A nanobody against arsenate reductase

The nanobody in this study covered a surface of arsenate reductase from a Euryarchaeota archaeon that was formed largely of loops and adjoining stretches of helix, with many lysines and arginines. Every structure and every verdict on binding below came from computation, not experiment.

Target sequence: MIIYHFNRCSKSRNALNVLLNNNIEHTVVDYQKNPLDMDVIADLINRSNHKAIDFVRMSKETTIDRDASNDTIIDYLSNHPKFLQRPILDDGVHVIIARPLELLGGMPKLSHLFATE

Starting nanobody: QVQLVESGGGLVQAGGSLRLSCAASERTDSIDAMGWFRQAPGKEREFVAAIDWDEGDTDYADSVKGRFTISRDNNKNTISLQMNSLKPEDTAVYYCAAALDLGPYGYRGAEYHWGQGTQVTVSS

Residues are numbered sequentially along each chain, not by an antibody scheme, and belong to the nanobody unless marked as the target's. Each mutant was made from, and compared with, the best design so far, called the template.

1. Per the model, Ser30 to Tyr, Gly103 to Glu, Tyr105 to Arg and Gly106 to Tyr probably lowered affinity. In the template, Tyr105 lay against target Arg66 and both glycines grazed target Met58. The mutant could not be placed reliably, perhaps through crowding or repulsion between arginines.

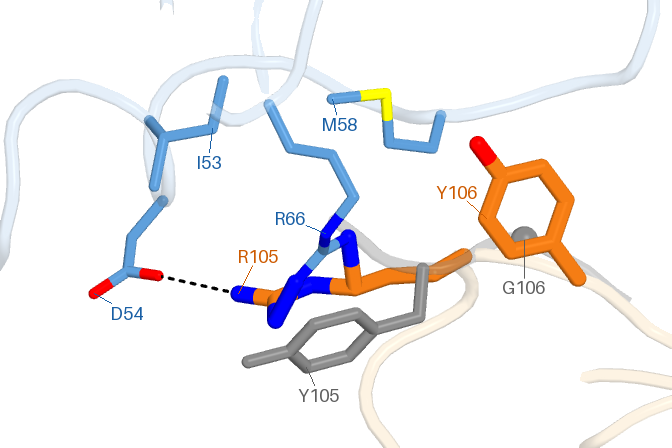
Tyr105 to Arg and Gly106 to Tyr near target Met58 and Arg66, with old side chains gray, new ones orange and target residues blue. The close-ups each come from a single predicted structure, whose polar contacts are dashed; only those that persist from model to model count as bonds in the text.

2. Under Asp29 to Leu, Glu55 to Tyr, Asp101 to Gln and Gly103 to Trp, the predicted interface became weaker. Glu55 had formed salt bridges with target Arg57 and Arg86, and Asp101 with target Arg99. Neutral replacements cannot pair with these charges, which may explain why no dependable pose emerged.

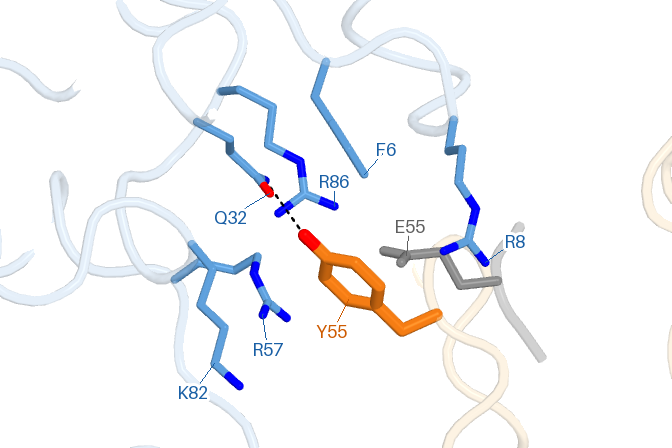
Glu55 to Tyr near target Phe6, Arg57 and Arg86.

3. What Leu102 to Gly, Tyr105 to Arg and Tyr112 to Trp did to predicted binding was weaken it. Only Tyr105 had held a steady contact, with target Arg66. Like charges were again a possible cause, although the mutant's placement was uncertain.

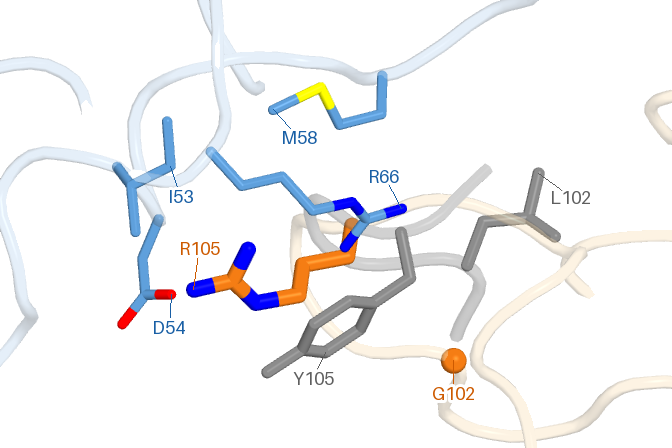
Tyr105 to Arg and Leu102 to Gly, with target Met58 and Arg66.

4. According to the model, Asp29 to Met, Asp52 to Leu, Glu55 to Gln and Asp57 to Gly probably reduced affinity. Asp52 and Glu55 had both paired with target Arg57, with Asp57 nearby. Stripping these acids from CDR2 plausibly left the complex without a settled geometry.

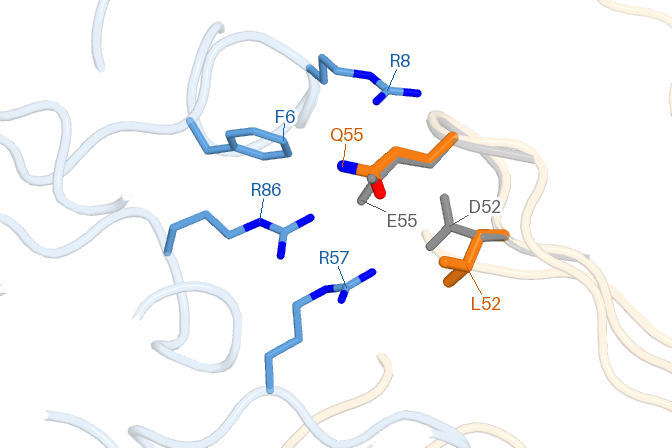
Glu55 to Gln and Asp52 to Leu, overlaid near target Arg57 and Arg86.

5. With Glu55 to Asp, Asp57 to Ser and Leu100 to Phe, the modelled interface grew weaker. Aspartate kept the charge of Glu55 but may have been too short to span target Arg57 and Arg86. With the edits combined and no trustworthy pose, this remained conjecture.

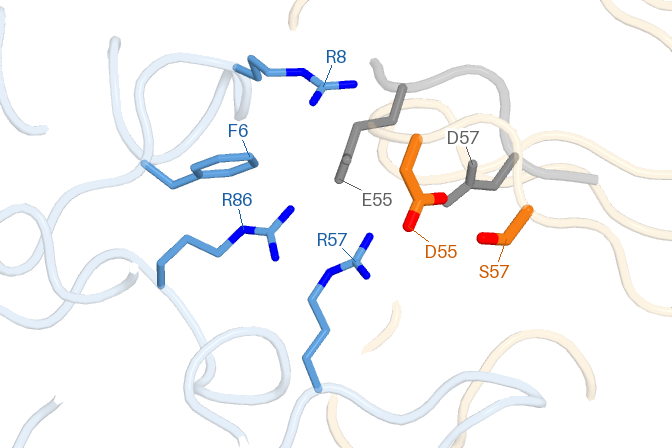
Glu55 to Asp and Asp57 to Ser near target Arg57 and Arg86.

6. The computed effect of Asp54 to Leu, Gly103 to Phe and Pro104 to Ala was to weaken binding. Asp54 had hydrogen-bonded to target Ser10, and Pro104 had rested on target Ile53. A leucine side chain cannot make such bonds, one possible reason the mutant found no clear position.

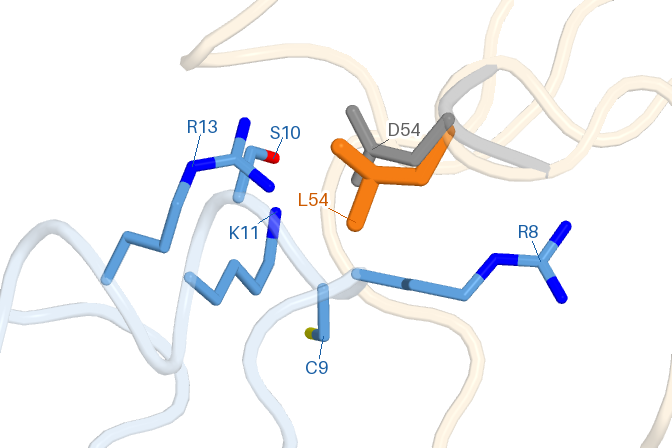
Asp54 to Leu, overlaid near target Cys9 and Ser10.

7. Per the model, Leu100 to Arg probably lowered affinity. Leu100 had bonded to target Lys11 only through its backbone, so the contacts did not explain the loss of a reliable pose. A larger side chain may have disturbed CDR3.

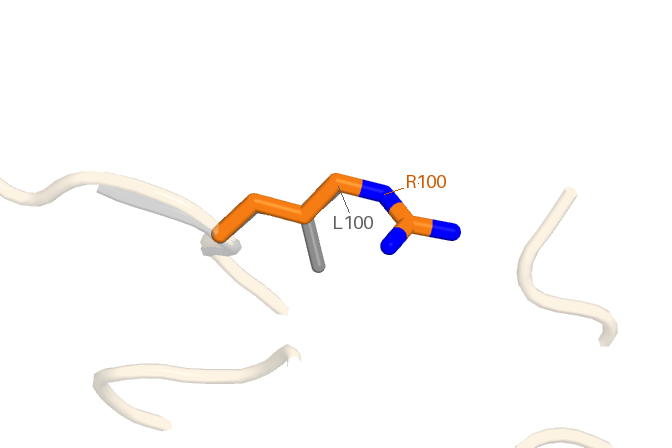
Leu100 to Arg in overlay, with no target residue close enough to draw.

8. Under Asp32 to Gly, Glu55 to Asp, Leu100 to Trp and Gly109 to Thr, the predicted interface became weaker. Asp32 had formed salt bridges with target Lys11 and Arg99. Removing it, shortening Glu55 or enlarging Leu100 could each have contributed to the ill-defined complex.

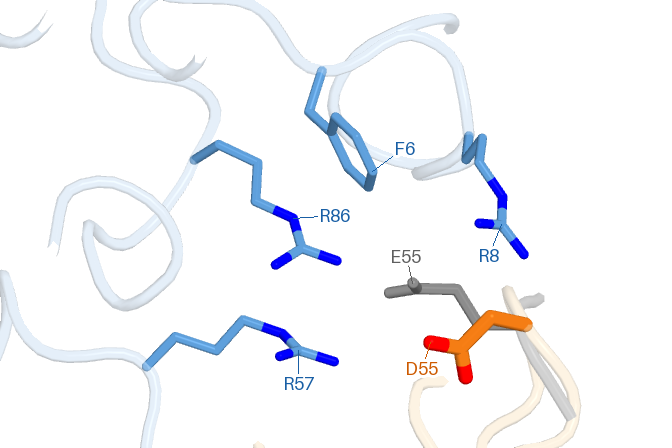
Glu55 to Asp, overlaid near target Arg57 and Arg86.

9. What Ser30 to Asn did to predicted binding was leave it about the same. Both residues hydrogen-bonded to target Lys11 through the backbone, which presumably made this polar exchange unimportant. The starting design remained the template.

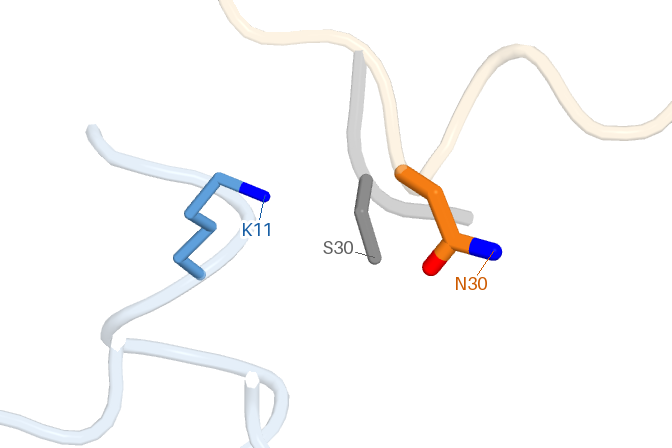
Ser30 to Asn beside target Lys11.

10. In the model, Asp59 to Asn, Asp101 to Trp and Pro104 to Ser probably decreased affinity. The edits removed the acid paired with target Arg99 and the ring resting on target Ile53. Either loss might have mattered, but the mutant's pose was too uncertain to tell.

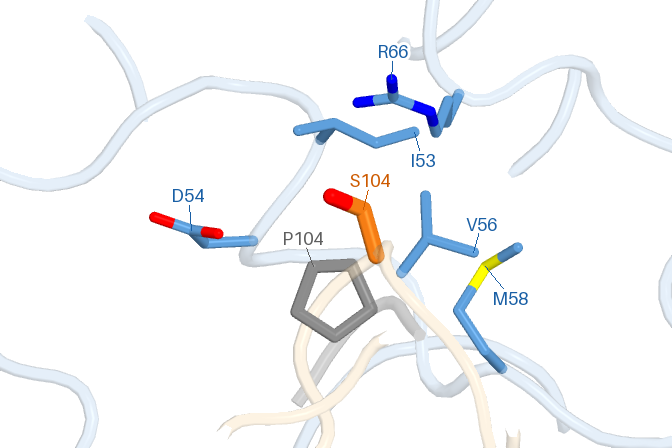
Pro104 to Ser near target Ile53 and Arg66.

11. With Thr58 to Asn, Gly103 to Arg, Pro104 to Asn and Tyr105 to Phe, the computed interface became weaker. Thr58 had made a backbone hydrogen bond to target Lys60, and Pro104 and Tyr105 had met target Arg66. No convincing arrangement remained, possibly because another arginine suited this basic surface poorly.

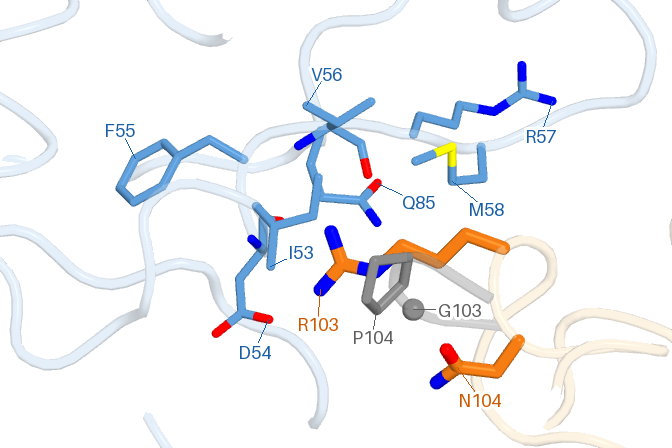
Pro104 to Asn and Gly103 to Arg, overlaid near target Ile53, Arg57 and Met58.

12. The predicted effect of Asp54 to His, Asp101 to Ala, Pro104 to Trp and Tyr105 to Trp was to weaken binding. The acids that had engaged target Ser10 and Arg99 were gone, and CDR3 was bulkier. Either change could explain why the binding mode was unresolved.

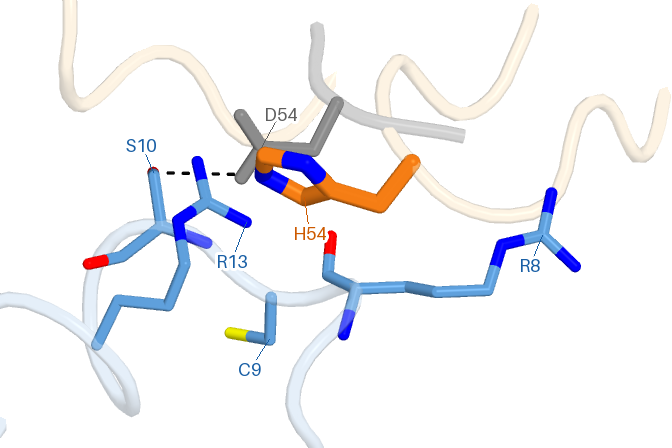
Asp54 to His near target Cys9 and Ser10.

13. Per the model, Ser30 to Leu, Gly103 to Leu, Pro104 to Gly and Gly106 to Met probably boosted affinity. The pose shifted. Leu30 lay against target Pro100 instead of bonding to target Lys11, and Leu103 covered target Met58 and Arg66, where glycine had only grazed the methionine. Gly104 lost the proline's contacts, and Met106 made no steady one.

Elsewhere, Arg27 paired with target Glu102, the Ile31 backbone bonded to target Lys11, and Asp59 met target Lys60. Leu100 lost its bond to target Lys11, and Asp101 its salt bridge to target Arg99. New nonpolar packing may have outweighed these losses, though no single edit could be credited. This mutant became the template.

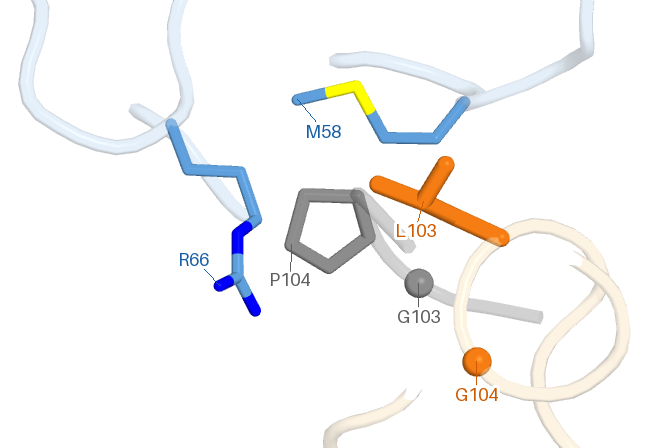
Pro104 to Gly and Gly103 to Leu, overlaid near target Met58 and Arg66.

14. Under Tyr105 to Val, the predicted interface became stronger. Tyr105 had no steady contact in the shifted pose, and valine only brushed target Met58 and Arg66. Leu103, however, gained packing against target Gln85 and Arg99, while Asp52 lost its salt bridge to target Arg57. The smaller side chain may have helped indirectly, by letting CDR3 settle. The edit was kept.

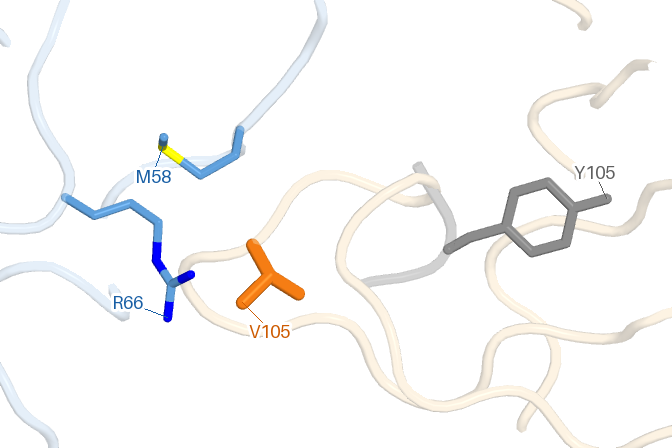
Tyr105 to Val, overlaid near target Met58 and Arg66.

15. What Asp54 to Gln did to predicted binding was weaken it greatly. Asp54 had nestled against target Cys9 and Ser10, hydrogen-bonding to the serine's backbone and side chain, whereas the mutant had no credible pose. A short carboxylate seemed to fit here, consistent with the earlier leucine and histidine mutants. The template kept Asp54.

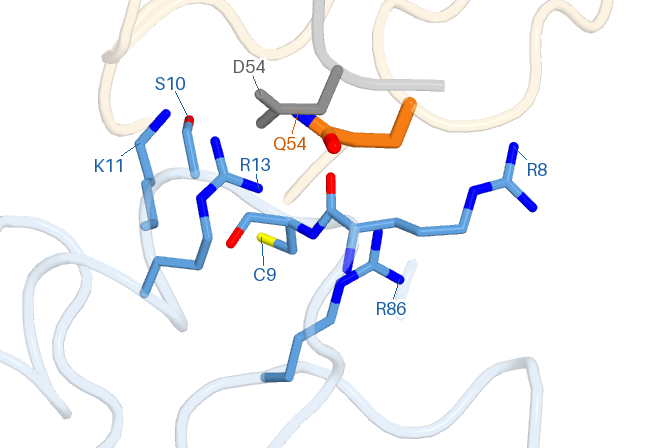
Asp54 to Gln near target Cys9, Ser10 and Lys11.

16. According to the model, Asp29 to Leu, Thr58 to Asp and Leu102 to Ile probably raised affinity by a large margin. Asp29 had made a backbone bond to target Lys11 but sat near the like charge of target Glu102, and leucine did neither. Asp58 kept the backbone bond to target Lys60 and added a salt bridge with it. Ile102 made a backbone hydrogen bond to target Gln85, which leucine had scarcely reached.

Leu30 also settled against target Ser10, Lys11 and Asn14, while the Arg27 salt bridge and Ile31 bond disappeared. Better charge matching and closer packing were plausible causes, but the edits were not tested separately. All three were carried forward.

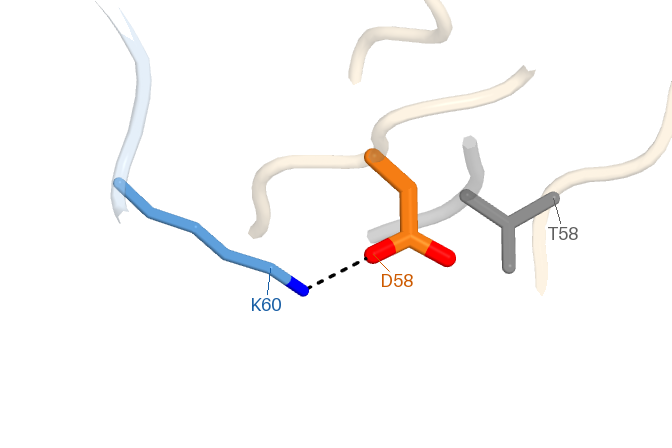
Thr58 to Asp beside target Lys60.

17. Under Asp101 to Trp, the modelled interface became far weaker. Tryptophan preserved the packing against target Arg99 and Pro100 but lost the salt bridge that Asp101 by then made with target Lys11. Leu30 and Asp32 also lost packing around that lysine, and new bonds to it from Ile31 and Asp54 did not compensate. Charge seemed to matter more than bulk, in keeping with every earlier mutant that replaced Asp101. The edit was discarded.

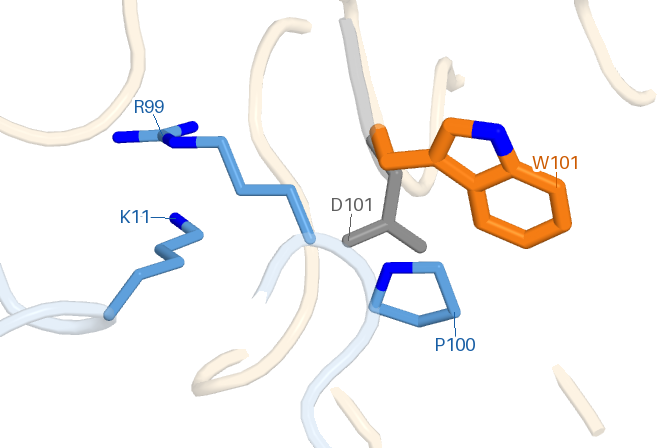
Asp101 to Trp near target Lys11, Arg99 and Pro100.

The best design was mutant 16, carrying Leu29, Leu30, Asp58, Ile102, Leu103, Gly104, Val105 and Met106. It was predicted to bind far better than the start, with moderate confidence in its interface.

Final nanobody: QVQLVESGGGLVQAGGSLRLSCAASERTLLIDAMGWFRQAPGKEREFVAAIDWDEGDDDYADSVKGRFTISRDNNKNTISLQMNSLKPEDTAVYYCAAALDILGVMYRGAEYHWGQGTQVTVSS

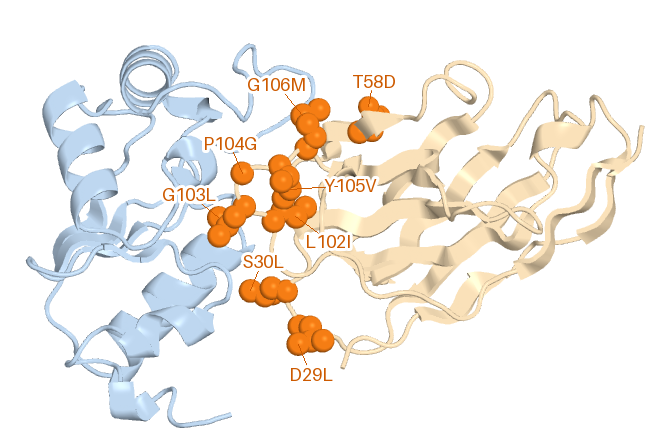
The whole final complex, with the target pale blue, the nanobody pale orange and side chains that differ from the start as orange spheres.

The predictions favored a binder that met this basic surface with well-placed acids. Asp32 paired with target Lys11 and Arg99, Glu55 with target Arg57 and Arg86, Asp52 and Asp57 with target Arg57 in the final model, and Asp58 with target Lys60. Single edits gave the clearest support to Asp54, at target Ser10, and Asp101, at target Lys11.

Around these charges, the predictions favored aliphatic side chains: Leu30 against target Ser10, Lys11 and Asn14, Leu103 among target Asp54, Gln85, Ile97 and Arg99, Val105 on target Arg66, and Met106 along target Met58 to Lys60. They disfavored replacing the nanobody's Asp54 or Asp101 and putting arginine at position 100. Less certainly, since those edits came in groups, they also disfavored shortening or neutralizing Glu55 and placing arginine or large aromatic rings at position 103.